# Reading an antibody interface on a recombinase

The target is a recombinase, or possibly one domain of it. The site on its surface combines helical segments with a neighboring loop, and offers a mix of charged and nonpolar side chains.

Target sequence: MKGAPVTKAQQAYWSLLCDHVGCIACRADDRLNNWCSVHHIEGRTKPDAHWLVLPLCAPHHQGTGGNVIAVHINKFRFEQRYGAQLELLRQCAEILAAKGFVLPDPVPGILASLPDTRGVTRCEL

The binder is an antibody Fv, made of a heavy and a light variable domain.

Starting design: VH: QVQLVQSGAEVKKPGASVKVSCKASGYTSTVDAYHWVRQAPGQGLEWMGRIGHRPGLNKYAPRLQDRVTMTRDTSTSTVYMELSSLRSEDTAVYYCARNDFLDINPFDYWGQGTTVTVSS VL: DVVMTQSPLSLPVTLGQPASISCKSSQSLLHQDGNNLLNWFQQRPGQSPRRLIYEASKRASGVPDRFSGSGSGTDFTLKISRVEAEDVGVYYCMQTHQEPRTFGQGTRLEIK

A model of the two together, with the target as the first chain:
Amino acid sequence: MKGAPVTKAQQAYWSLLCDHVGCIACRADDRLNNWCSVHHIEGRTKPDAHWLVLPLCAPHHQGTGGNVIAVHINKFRFEQRYGAQLELLRQCAEILAAKGFVLPDPVPGILASLPDTRGVTRCEL
Amino acid sequence: QVQLVQSGAEVKKPGASVKVSCKASGYTSTVDAYHWVRQAPGQGLEWMGRIGHRPGLNKYAPRLQDRVTMTRDTSTSTVYMELSSLRSEDTAVYYCARNDFLDINPFDYWGQGTTVTVSS
Amino acid sequence: DVVMTQSPLSLPVTLGQPASISCKSSQSLLHQDGNNLLNWFQQRPGQSPRRLIYEASKRASGVPDRFSGSGSGTDFTLKISRVEAEDVGVYYCMQTHQEPRTFGQGTRLEIK
């Protein structure tokens, strides 16, 4: 089954993620890596599928070329190490916001509907 | 705009443990990573390990992995390094240093250092 | 582990003259994004280390422009164009390409 075509707004959002967040799993491993593509958290056919994405490098995404836990190889171990994928999505949005980017319209609503597993905000200056 | 303040100097006997604290203040995040680096008298810098924002993200230097534990208390913005089974060669100044999660700037802020002396 | 080798280990310099410190790594520090993951730190007597250079050539905020970094792959250099009295201390390179993070042995810069 094919999902909806990716819109220009969704492609622009994907570019923001890859260029300004980079691989979110590499960040958790204390490493910046902008050589990444988007991973669809819940596949490509559901409503909002193209908004529910994570920037991941090939090793973390597909398991290619690295000795790391890839989401496509072992989703359970990936989430044990890096957190739930929707929690990672929230981190990506927080990084973009902290860098001064305005999130595309559907993204703030999607984030507001996620379970809040964190009660801590950024500390004072 | 970020300050790392470490606990005071410690004197320990061989075989004891030491726990050094590092409190972060200013523009910090619960997802920032913190590293520990030590410097024996007259020697260079040795990386001991890092603590990430999740338990699985901790990484210790192989030479120390059996004796070092790092923990954090996000409610107080404090990270801890505990070194057990102390030896005289563990006498050093212990530093904490930050990598921010936003830009992954390595060791952009350092604590003032904590002197640990291990002597009989 | 990535071995970092600095030279010289002791560097006496006349005030106002240039200084150059070499750092060599046992493995390439070039990341796939084109950046070299090599950092330089300065430790003045009695103080904590201070970051000077990151990604081989980028100056950290507040670092005077007389400090510059260069190099790629396995060979890196820190240069001070005109040494000042406040530059006395020990200089360390550190790689962040992989863990464990590793430092060079340090270069002690002294005014002769």
């Amino acid at each position: 089954m094919k999902g909806a075509p990716v819109t220009k707004a969704q492609q622009a959002y994907w570019s923001l993620l890859c260029d300004h967040v980079g691989c979110i799993a590499c960040r958790a491993d204390d490493r910046l890596n902008n050589w990444c593509s988007v991973h669809h958290i819940e596949g490509r056919t559901k409503p909002d599928a193209h908004w529910l994405v994570l920037p991941l490098c090939a090793p973390h995404h597909q398991g290619t070329g690295g000795n790391v836990i890839a989401v496509h190889i072992n989703k359970f171990r990936f989430e044990q190490r890096y957190g739930a994928q929707l929690e990672l999505l929230r981190q990506c949005a927080e990084i973009l916001a902290a860098k001064g980017f305005v999130l595309p319209d559907p993204v703030p609503g999607i984030l507001a509907s996620l379970p809040d597993t964190r009660g801590v905000t950024r500390c004072e200056l | 705009q970020v300050q790392l303040v470490q606990s005071g100097a410690e004197v320990k006997k061989p075989g004891a443990s030491v726990k050094v604290s590092c409190k972060a203040s200013g523009y910090t995040s619960t997802v920032d990573a913190y590293h520990w680096v030590r410097q024996a008298p007259g020697q260079g810098l040795e990386w001991m390990g890092r603590i990430g924002h999740r338990p699985g993200l901790n990484k210790y230097a192989p030479r120390l992995q059996d004796r070092v534990t790092m923990t954090r208390d996000t409610s107080t913005s404090t990270v801890y390094m505990e070194l057990s089974s102390l030896r005289s060669e563990d006498t050093a100044v212990y530093y904490c240093a930050r990598n921010d999660f936003l830009d992954i700037n390595p060791f952009d802020y350092w604590g003032q250092g904590t002197t640990v002396t291990v002597s009989s | 582990d990535v071995v970092m080798t600095q030279s010289p280990l002791s560097l006496p310099v006349t005030l106002g003259q240039p200084a150059s410190i070499s750092c060599k790594s046992s493995q390439s520090l070039l990341h796939q994004d084109g950046n070299n993951l090599l950092n330089w730190f300065q430790q003045r007597p009695g103080q904590s280390p201070r970051r000077l250079i990151y990604e081989a050539s980028k100056r950290a905020s507040g670092v005077p422009d007389r400090f510059s970094g260069s190099g790629s792959g396995t060979d890196f250099t820190l240069k001070i164009s005109r040494v000042e009295a406040e530059d006395v201390g020990v200089y360390y390179c550190m790689q962040t390409h992989q863990e464990p993070r590793t430092f060079g042995q340090g270069t002690r810069l002294e005014i002769k």

Every structure and outcome here is computed, and none comes from a binding experiment. Each round is compared with the parent, the best design so far. Numbering runs sequentially along each chain; antibody residues are labeled heavy or light, and all others belong to the target.

## Heavy CDR2 and the CDR1 loops

Round 1 tests heavy R50K + heavy L57I. The arginine lies against target D29 and D30, near the like-charged R81, while the leucine rests on A28, R81 and Y82. The variant is predicted to bind worse. Lysine forms a salt bridge with D30 and isoleucine keeps the leucine's partners, but packing is lost elsewhere at D30, N33 and W35. A new salt bridge is no guarantee of improvement, though neither substitution can be blamed alone.

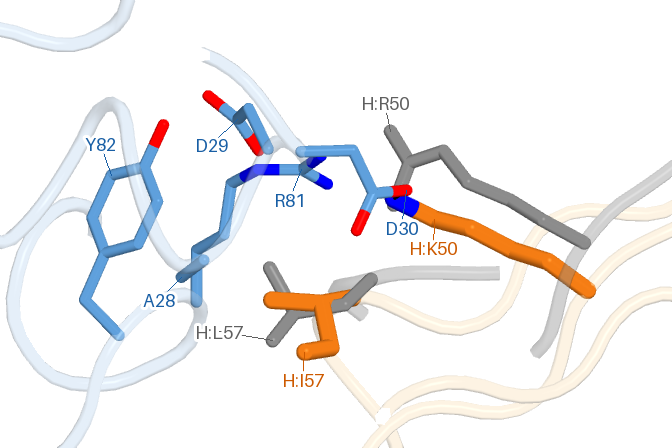
Heavy R50K + heavy L57I near A28, D29, D30, R81 and Y82, with old side chains gray, new ones orange and target residues blue. Only one of the repeated predictions is pictured each time, with dashes for its possible hydrogen bonds; a bond that most other predictions lack is treated as absent in the text.

In round 2, light L37Q replaces a leucine that only grazes target R31. Predicted affinity holds steady. Glutamine makes equally faint contact, which may explain the tolerance.

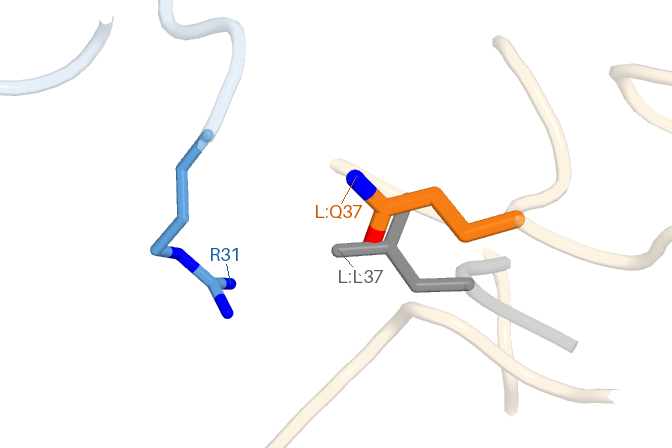
Light L37Q beside target R31.

Round 3, heavy G26Y, alters a glycine with no lasting target contact. Predicted affinity falls sharply, and the antibody cannot be placed reliably. Contacts do not explain this; the loop may depend on a backbone shape that glycine adopts easily.

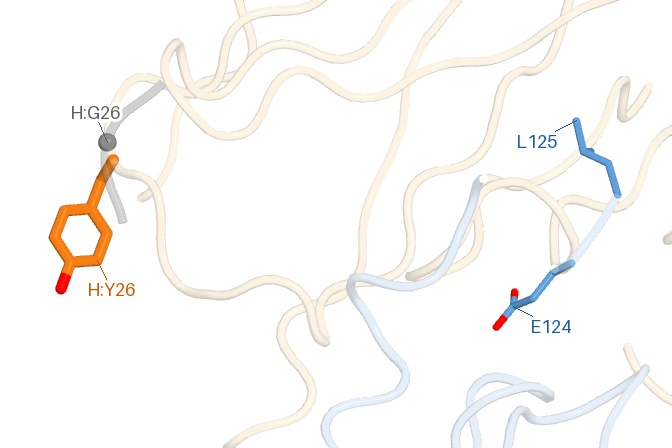
Heavy G26Y with target E124 and L125.

## Around target D30 and R31

Round 4 combines heavy N99S + light L37F. The asparagine hydrogen-bonds to target D30 and sits snugly against it, while the leucine brushes R31. The pair is predicted to destabilize the complex greatly. No dependable binding arrangement emerges, and this round alone cannot separate the two effects.

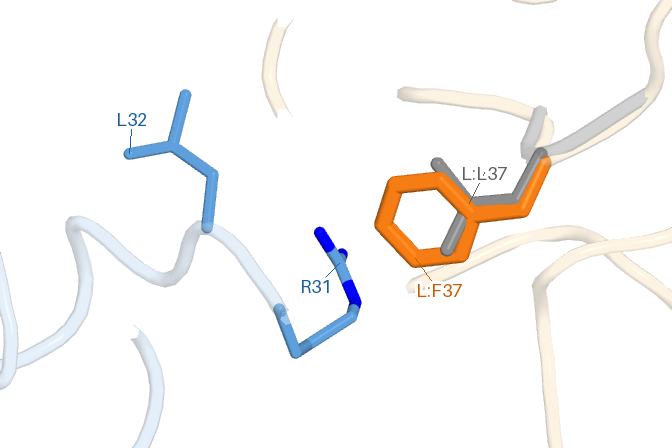
Light L37F near target R31 and L32, with the variant overlaid on the parent's pose.

Round 5 makes heavy N99S alone, shortening that same partner of D30. It is predicted to bind far worse, again without a trustworthy pose. Serine is thus sufficient for a large loss, probably because it cannot reach D30 as asparagine does. The effect of light L37F remains unknown.

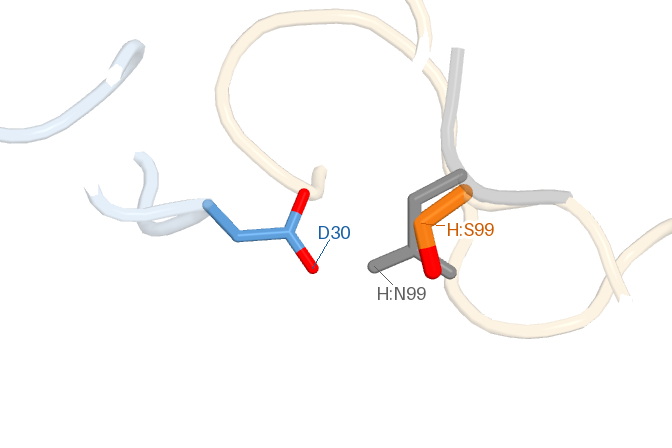
Heavy N99S beside target D30, with the variant overlaid on the parent's pose.

## The rim and the tip of heavy CDR3

Round 6 introduces heavy T28W where threonine skims target E124. The variant is about level with the parent by the score. Tryptophan finds no consistent partner, so its bulk seems to go unused. Heavy F101 loses touch with I24 and light Q32 with W35, at no evident net cost.

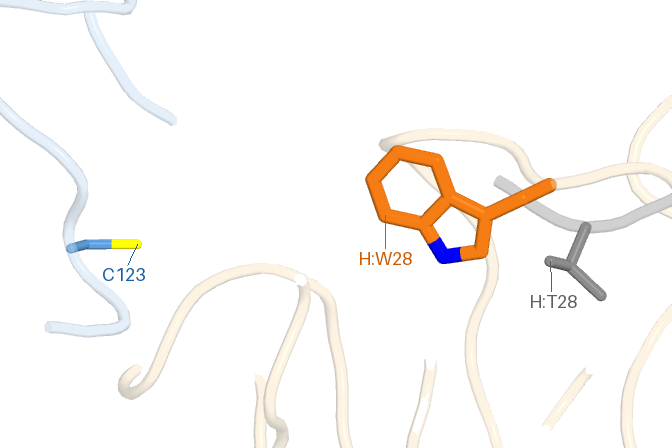
Heavy T28W with target C123.

Round 7 tests heavy L102E + heavy I104W. The leucine touches target I95 and K99 and hydrogen-bonds to R27 through its backbone; the isoleucine lies against R27, R31 and L32. Predicted binding is about the same, although the antibody shifts.

Glutamate rests against K99, while tryptophan spreads over D19 to G22 and L32 to N34, hydrogen-bonding to the D19 backbone. Among other changes, heavy D32 gains a salt bridge to R27 as heavy F101 loses its backbone bond there. Gains and losses appear to cancel.

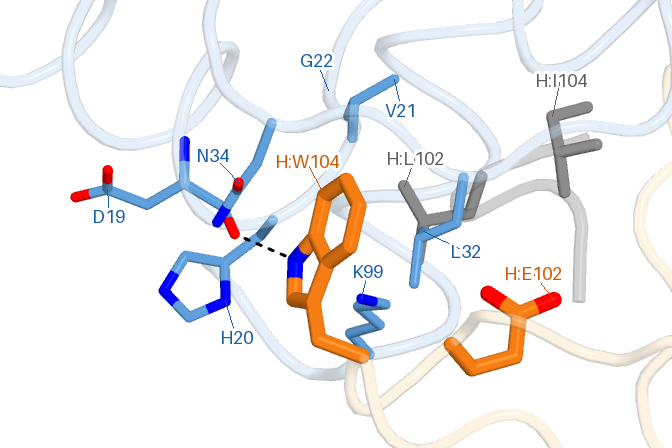
Heavy L102E + heavy I104W near target D19 to G22, L32, N34 and K99, with the parent overlaid on the new pose.

In round 8, light Q32N shortens a glutamine that leans on target W35. There is little change in predicted affinity. Asparagine merely brushes N33, suggesting that the W35 contact contributes little.

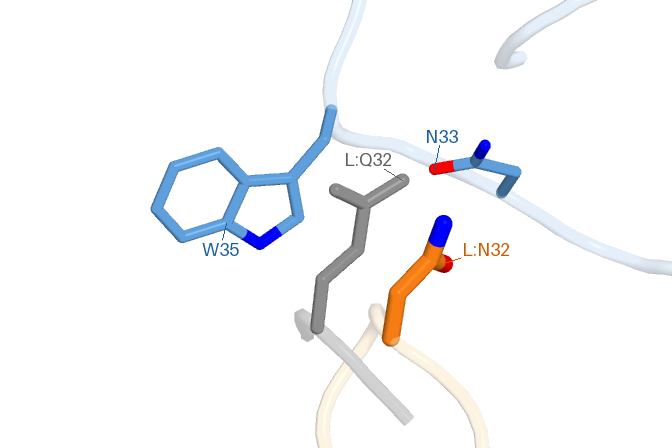
Light Q32N with target N33 and W35.

## Heavy CDR1 and CDR2 beside the helices

Round 9, heavy L57E, puts an acid in place of the leucine touching target A28, R81 and Y82. The variant is far inferior by the score, and its placement is uncertain. Although R81 is positive, this patch probably favors nonpolar packing, and stripping water from a carboxylate is costly.

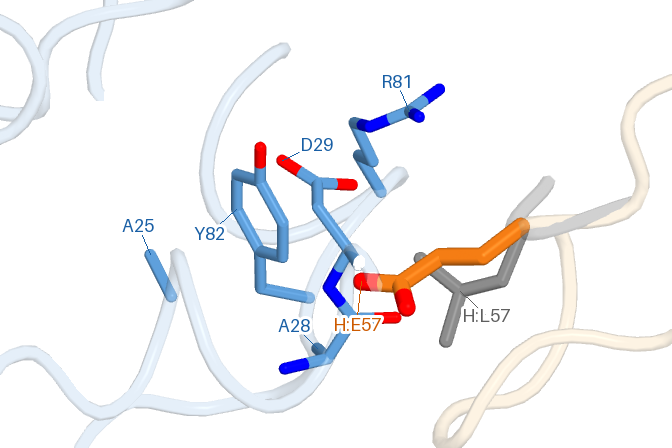
Heavy L57E near target A28, D29, R81 and Y82, with the variant overlaid on the parent's pose.

Round 10 makes heavy T28F at the threonine that grazes target E124. Predicted stability is essentially unchanged. Like tryptophan, phenylalanine makes no persistent contact, consistent with a peripheral position.

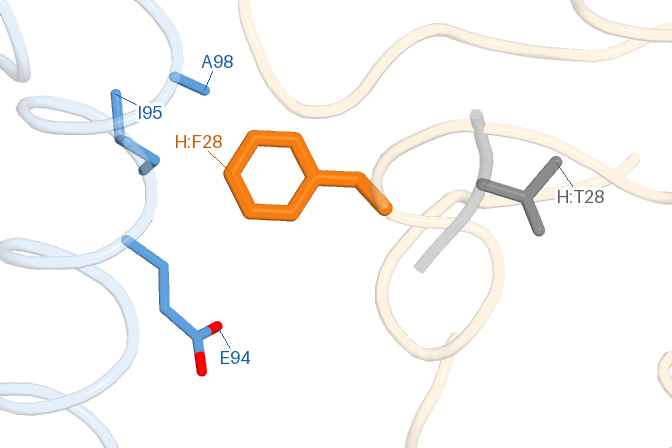
Heavy T28F with target E94, I95 and A98, with the parent overlaid on the new pose.

Round 11, heavy A33Y, enlarges an alanine that just reaches target D30. The variant is predicted to bind much worse and has no well-defined pose. There is probably too little room for a ring beside D30 and its partners.

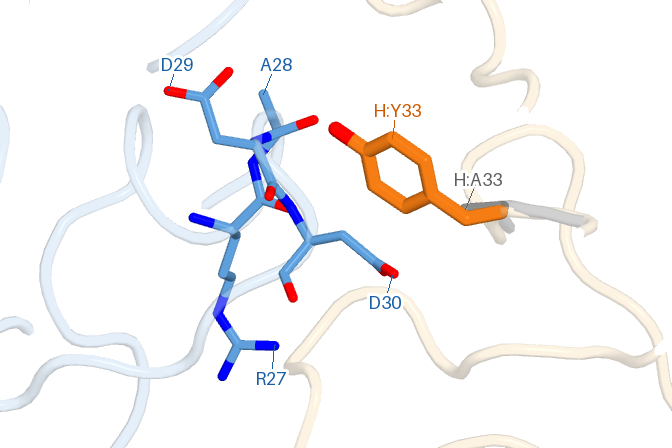
Heavy A33Y near target R27 to D30, with the variant overlaid on the parent's pose.

Round 12, heavy V31Y, enlarges a valine that just reaches target Q91. Predicted affinity rises sharply, and this variant replaces the starting design as parent. Tyrosine settles against Q91, although heavy F101 loses contact with I24. The ring likely covers helix surface that valine is too short to use.

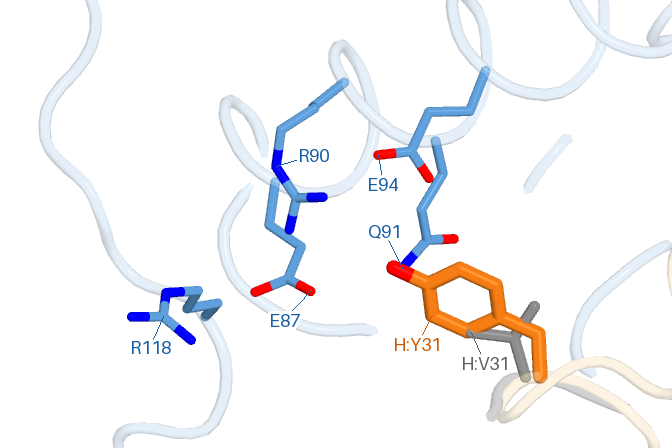
Heavy V31Y among target E87, R90, Q91, E94 and R118.

## Heavy CDR3 against the target loop

In round 13, heavy N99R replaces the asparagine nestled against target D30. This is predicted to destabilize the complex. Arginine makes a salt bridge with D30, but heavy H53 leaves A28, and heavy L102 loses A98 and its backbone bond to R27. With both serine and arginine inferior by the score, fit seems to matter more here than charge.

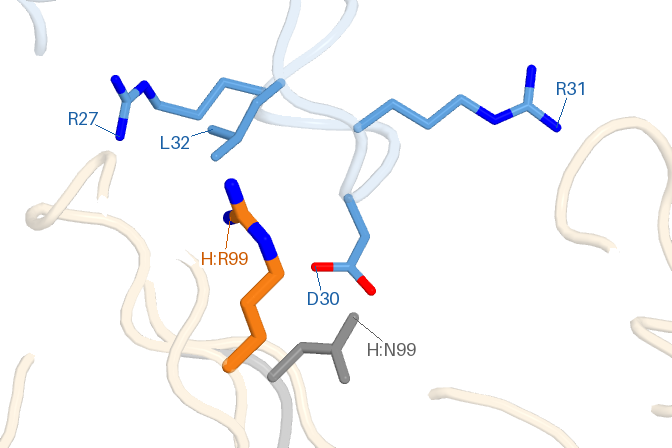
Heavy N99R with target R27, D30, R31 and L32.

Round 14 tests heavy I104F, where isoleucine contacts target R27, D30, R31 and L32. The variant is predicted to bind better and becomes the parent. Phenylalanine keeps the same neighbors, perhaps filling the space more fully, whereas the larger tryptophan of round 7 sits differently in a shifted complex. Elsewhere, heavy T30 and heavy Y31 reach G119, and heavy L102 trades K99 for E94.

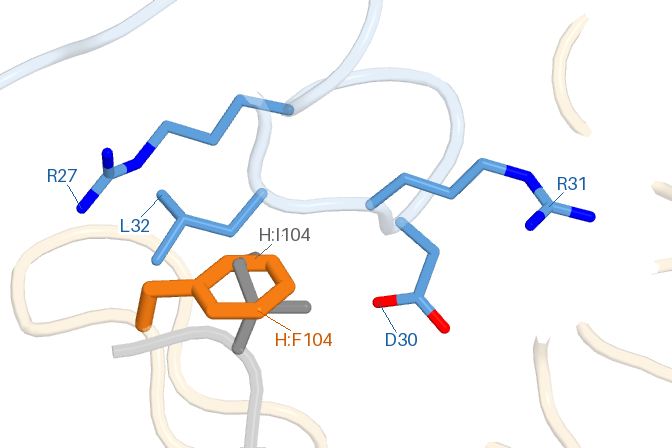
Heavy I104F with target R27, D30, R31 and L32.

## Heavy CDR1 and CDR2 revisited

Round 15 pairs heavy G26A + heavy L57W. The glycine now faintly contacts target E124, and the leucine still rests on A28, R81 and Y82. Predicted affinity falls.

Alanine has no regular partner, while tryptophan touches A28 and Q91 and hydrogen-bonds to the Y82 backbone. Heavy Y31 gains E94, but the G119 contacts disappear, as does the bond from heavy R54 to the R81 backbone. Either the added bulk or the loss of glycine could be responsible.

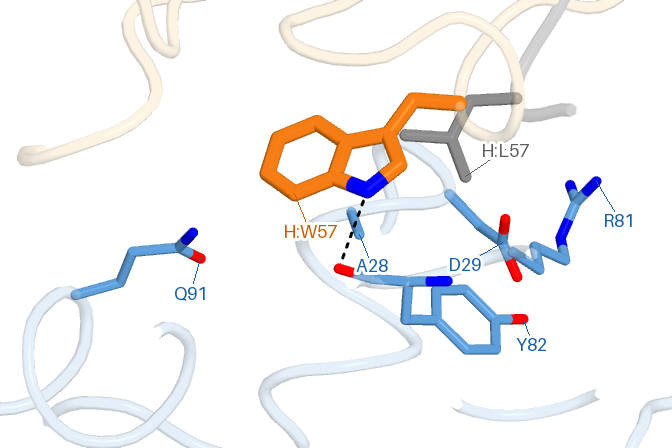
Heavy L57W among target A28, D29, R81, Y82 and Q91.

## The heavy and light CDR3 loops

Round 16 makes heavy D103N + light H97L. In the parent, the aspartate only skims target R27 and K99, and the histidine's backbone hydrogen-bonds to R31. The pair is superior by the score, and both substitutions are carried forward. Asparagine grazes R27, A98 and K99, leucine retains the backbone bond, and the G119 contacts are lost. These contacts do not explain the gain, and neither substitution can claim it alone.

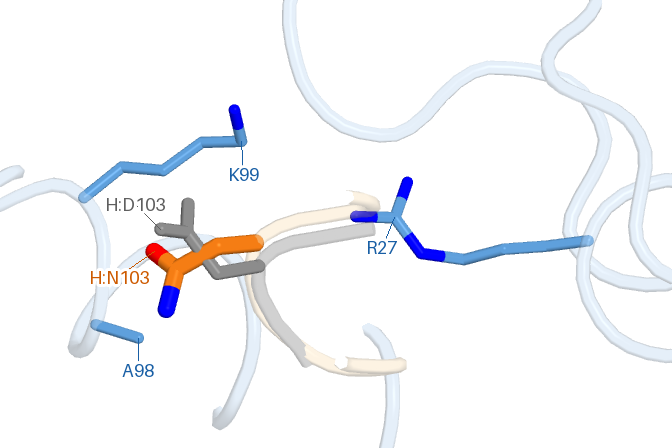
Heavy D103N near target R27, A98 and K99.

Round 17, heavy L102N, replaces a leucine that lies along target E94, I95 and A98 and bonds to R27 through its backbone. Predicted affinity stays about level, so the parent stands. Asparagine keeps all of these except E94, suggesting that a hydrophobic side chain is optional here.

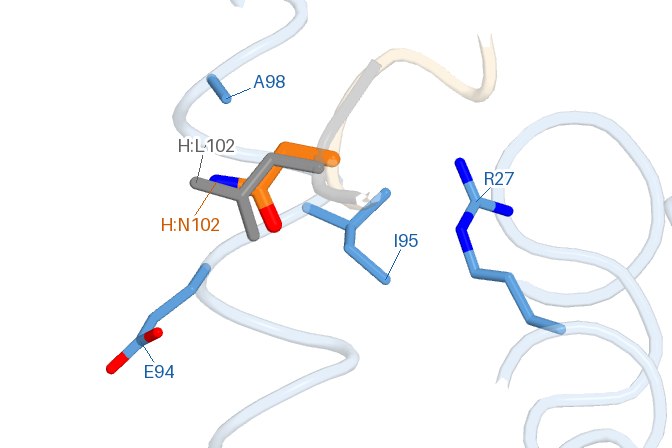
Heavy L102N with target R27, E94, I95 and A98.

## What this surface wants

The best design carries heavy V31Y + heavy D103N + heavy I104F + light H97L. It is predicted to bind far better than the start, and its interface is modelled with confidence.

Final design: VH: QVQLVQSGAEVKKPGASVKVSCKASGYTSTYDAYHWVRQAPGQGLEWMGRIGHRPGLNKYAPRLQDRVTMTRDTSTSTVYMELSSLRSEDTAVYYCARNDFLNFNPFDYWGQGTTVTVSS VL: DVVMTQSPLSLPVTLGQPASISCKSSQSLLHQDGNNLLNWFQQRPGQSPRRLIYEASKRASGVPDRFSGSGSGTDFTLKISRVEAEDVGVYYCMQTLQEPRTFGQGTRLEIK

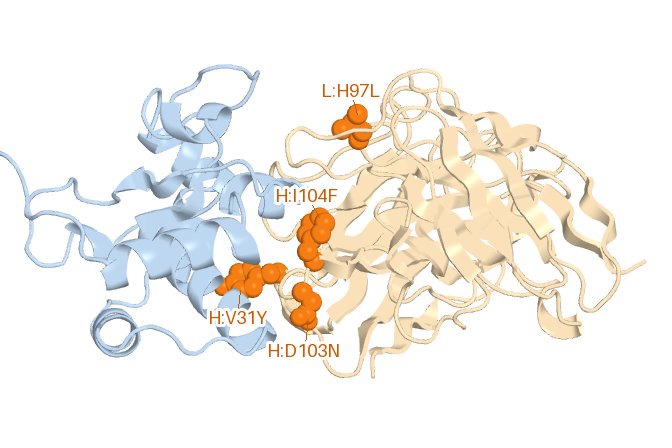
The whole final complex, with the target pale blue, the binder pale orange and side chains that differ from the start as orange spheres.

The predictions favor a closely fitted polar setting for target D30: hydrogen bonds from heavy H35 and heavy N99, a salt bridge from light R101, and heavy R50 alongside. Around it, they favor tyrosine at heavy 31 against Q91, phenylalanine at heavy 104 over R27 and the loop from D30 to L32, and leucine at heavy 57 on A28, R81 and Y82. Backbone hydrogen bonds tie heavy CDR3 to R27, heavy CDR2 to Q80 and R81, and light CDR3 to R31. Heavy N103 and light L97 are favored as a pair.

The predictions argue against tyrosine at heavy 26 or heavy 33, an acid at heavy 57, and serine or arginine at heavy 99, while rings at heavy 28 add nothing. Extra bulk appears to pay only where there is both room for it and target surface within reach.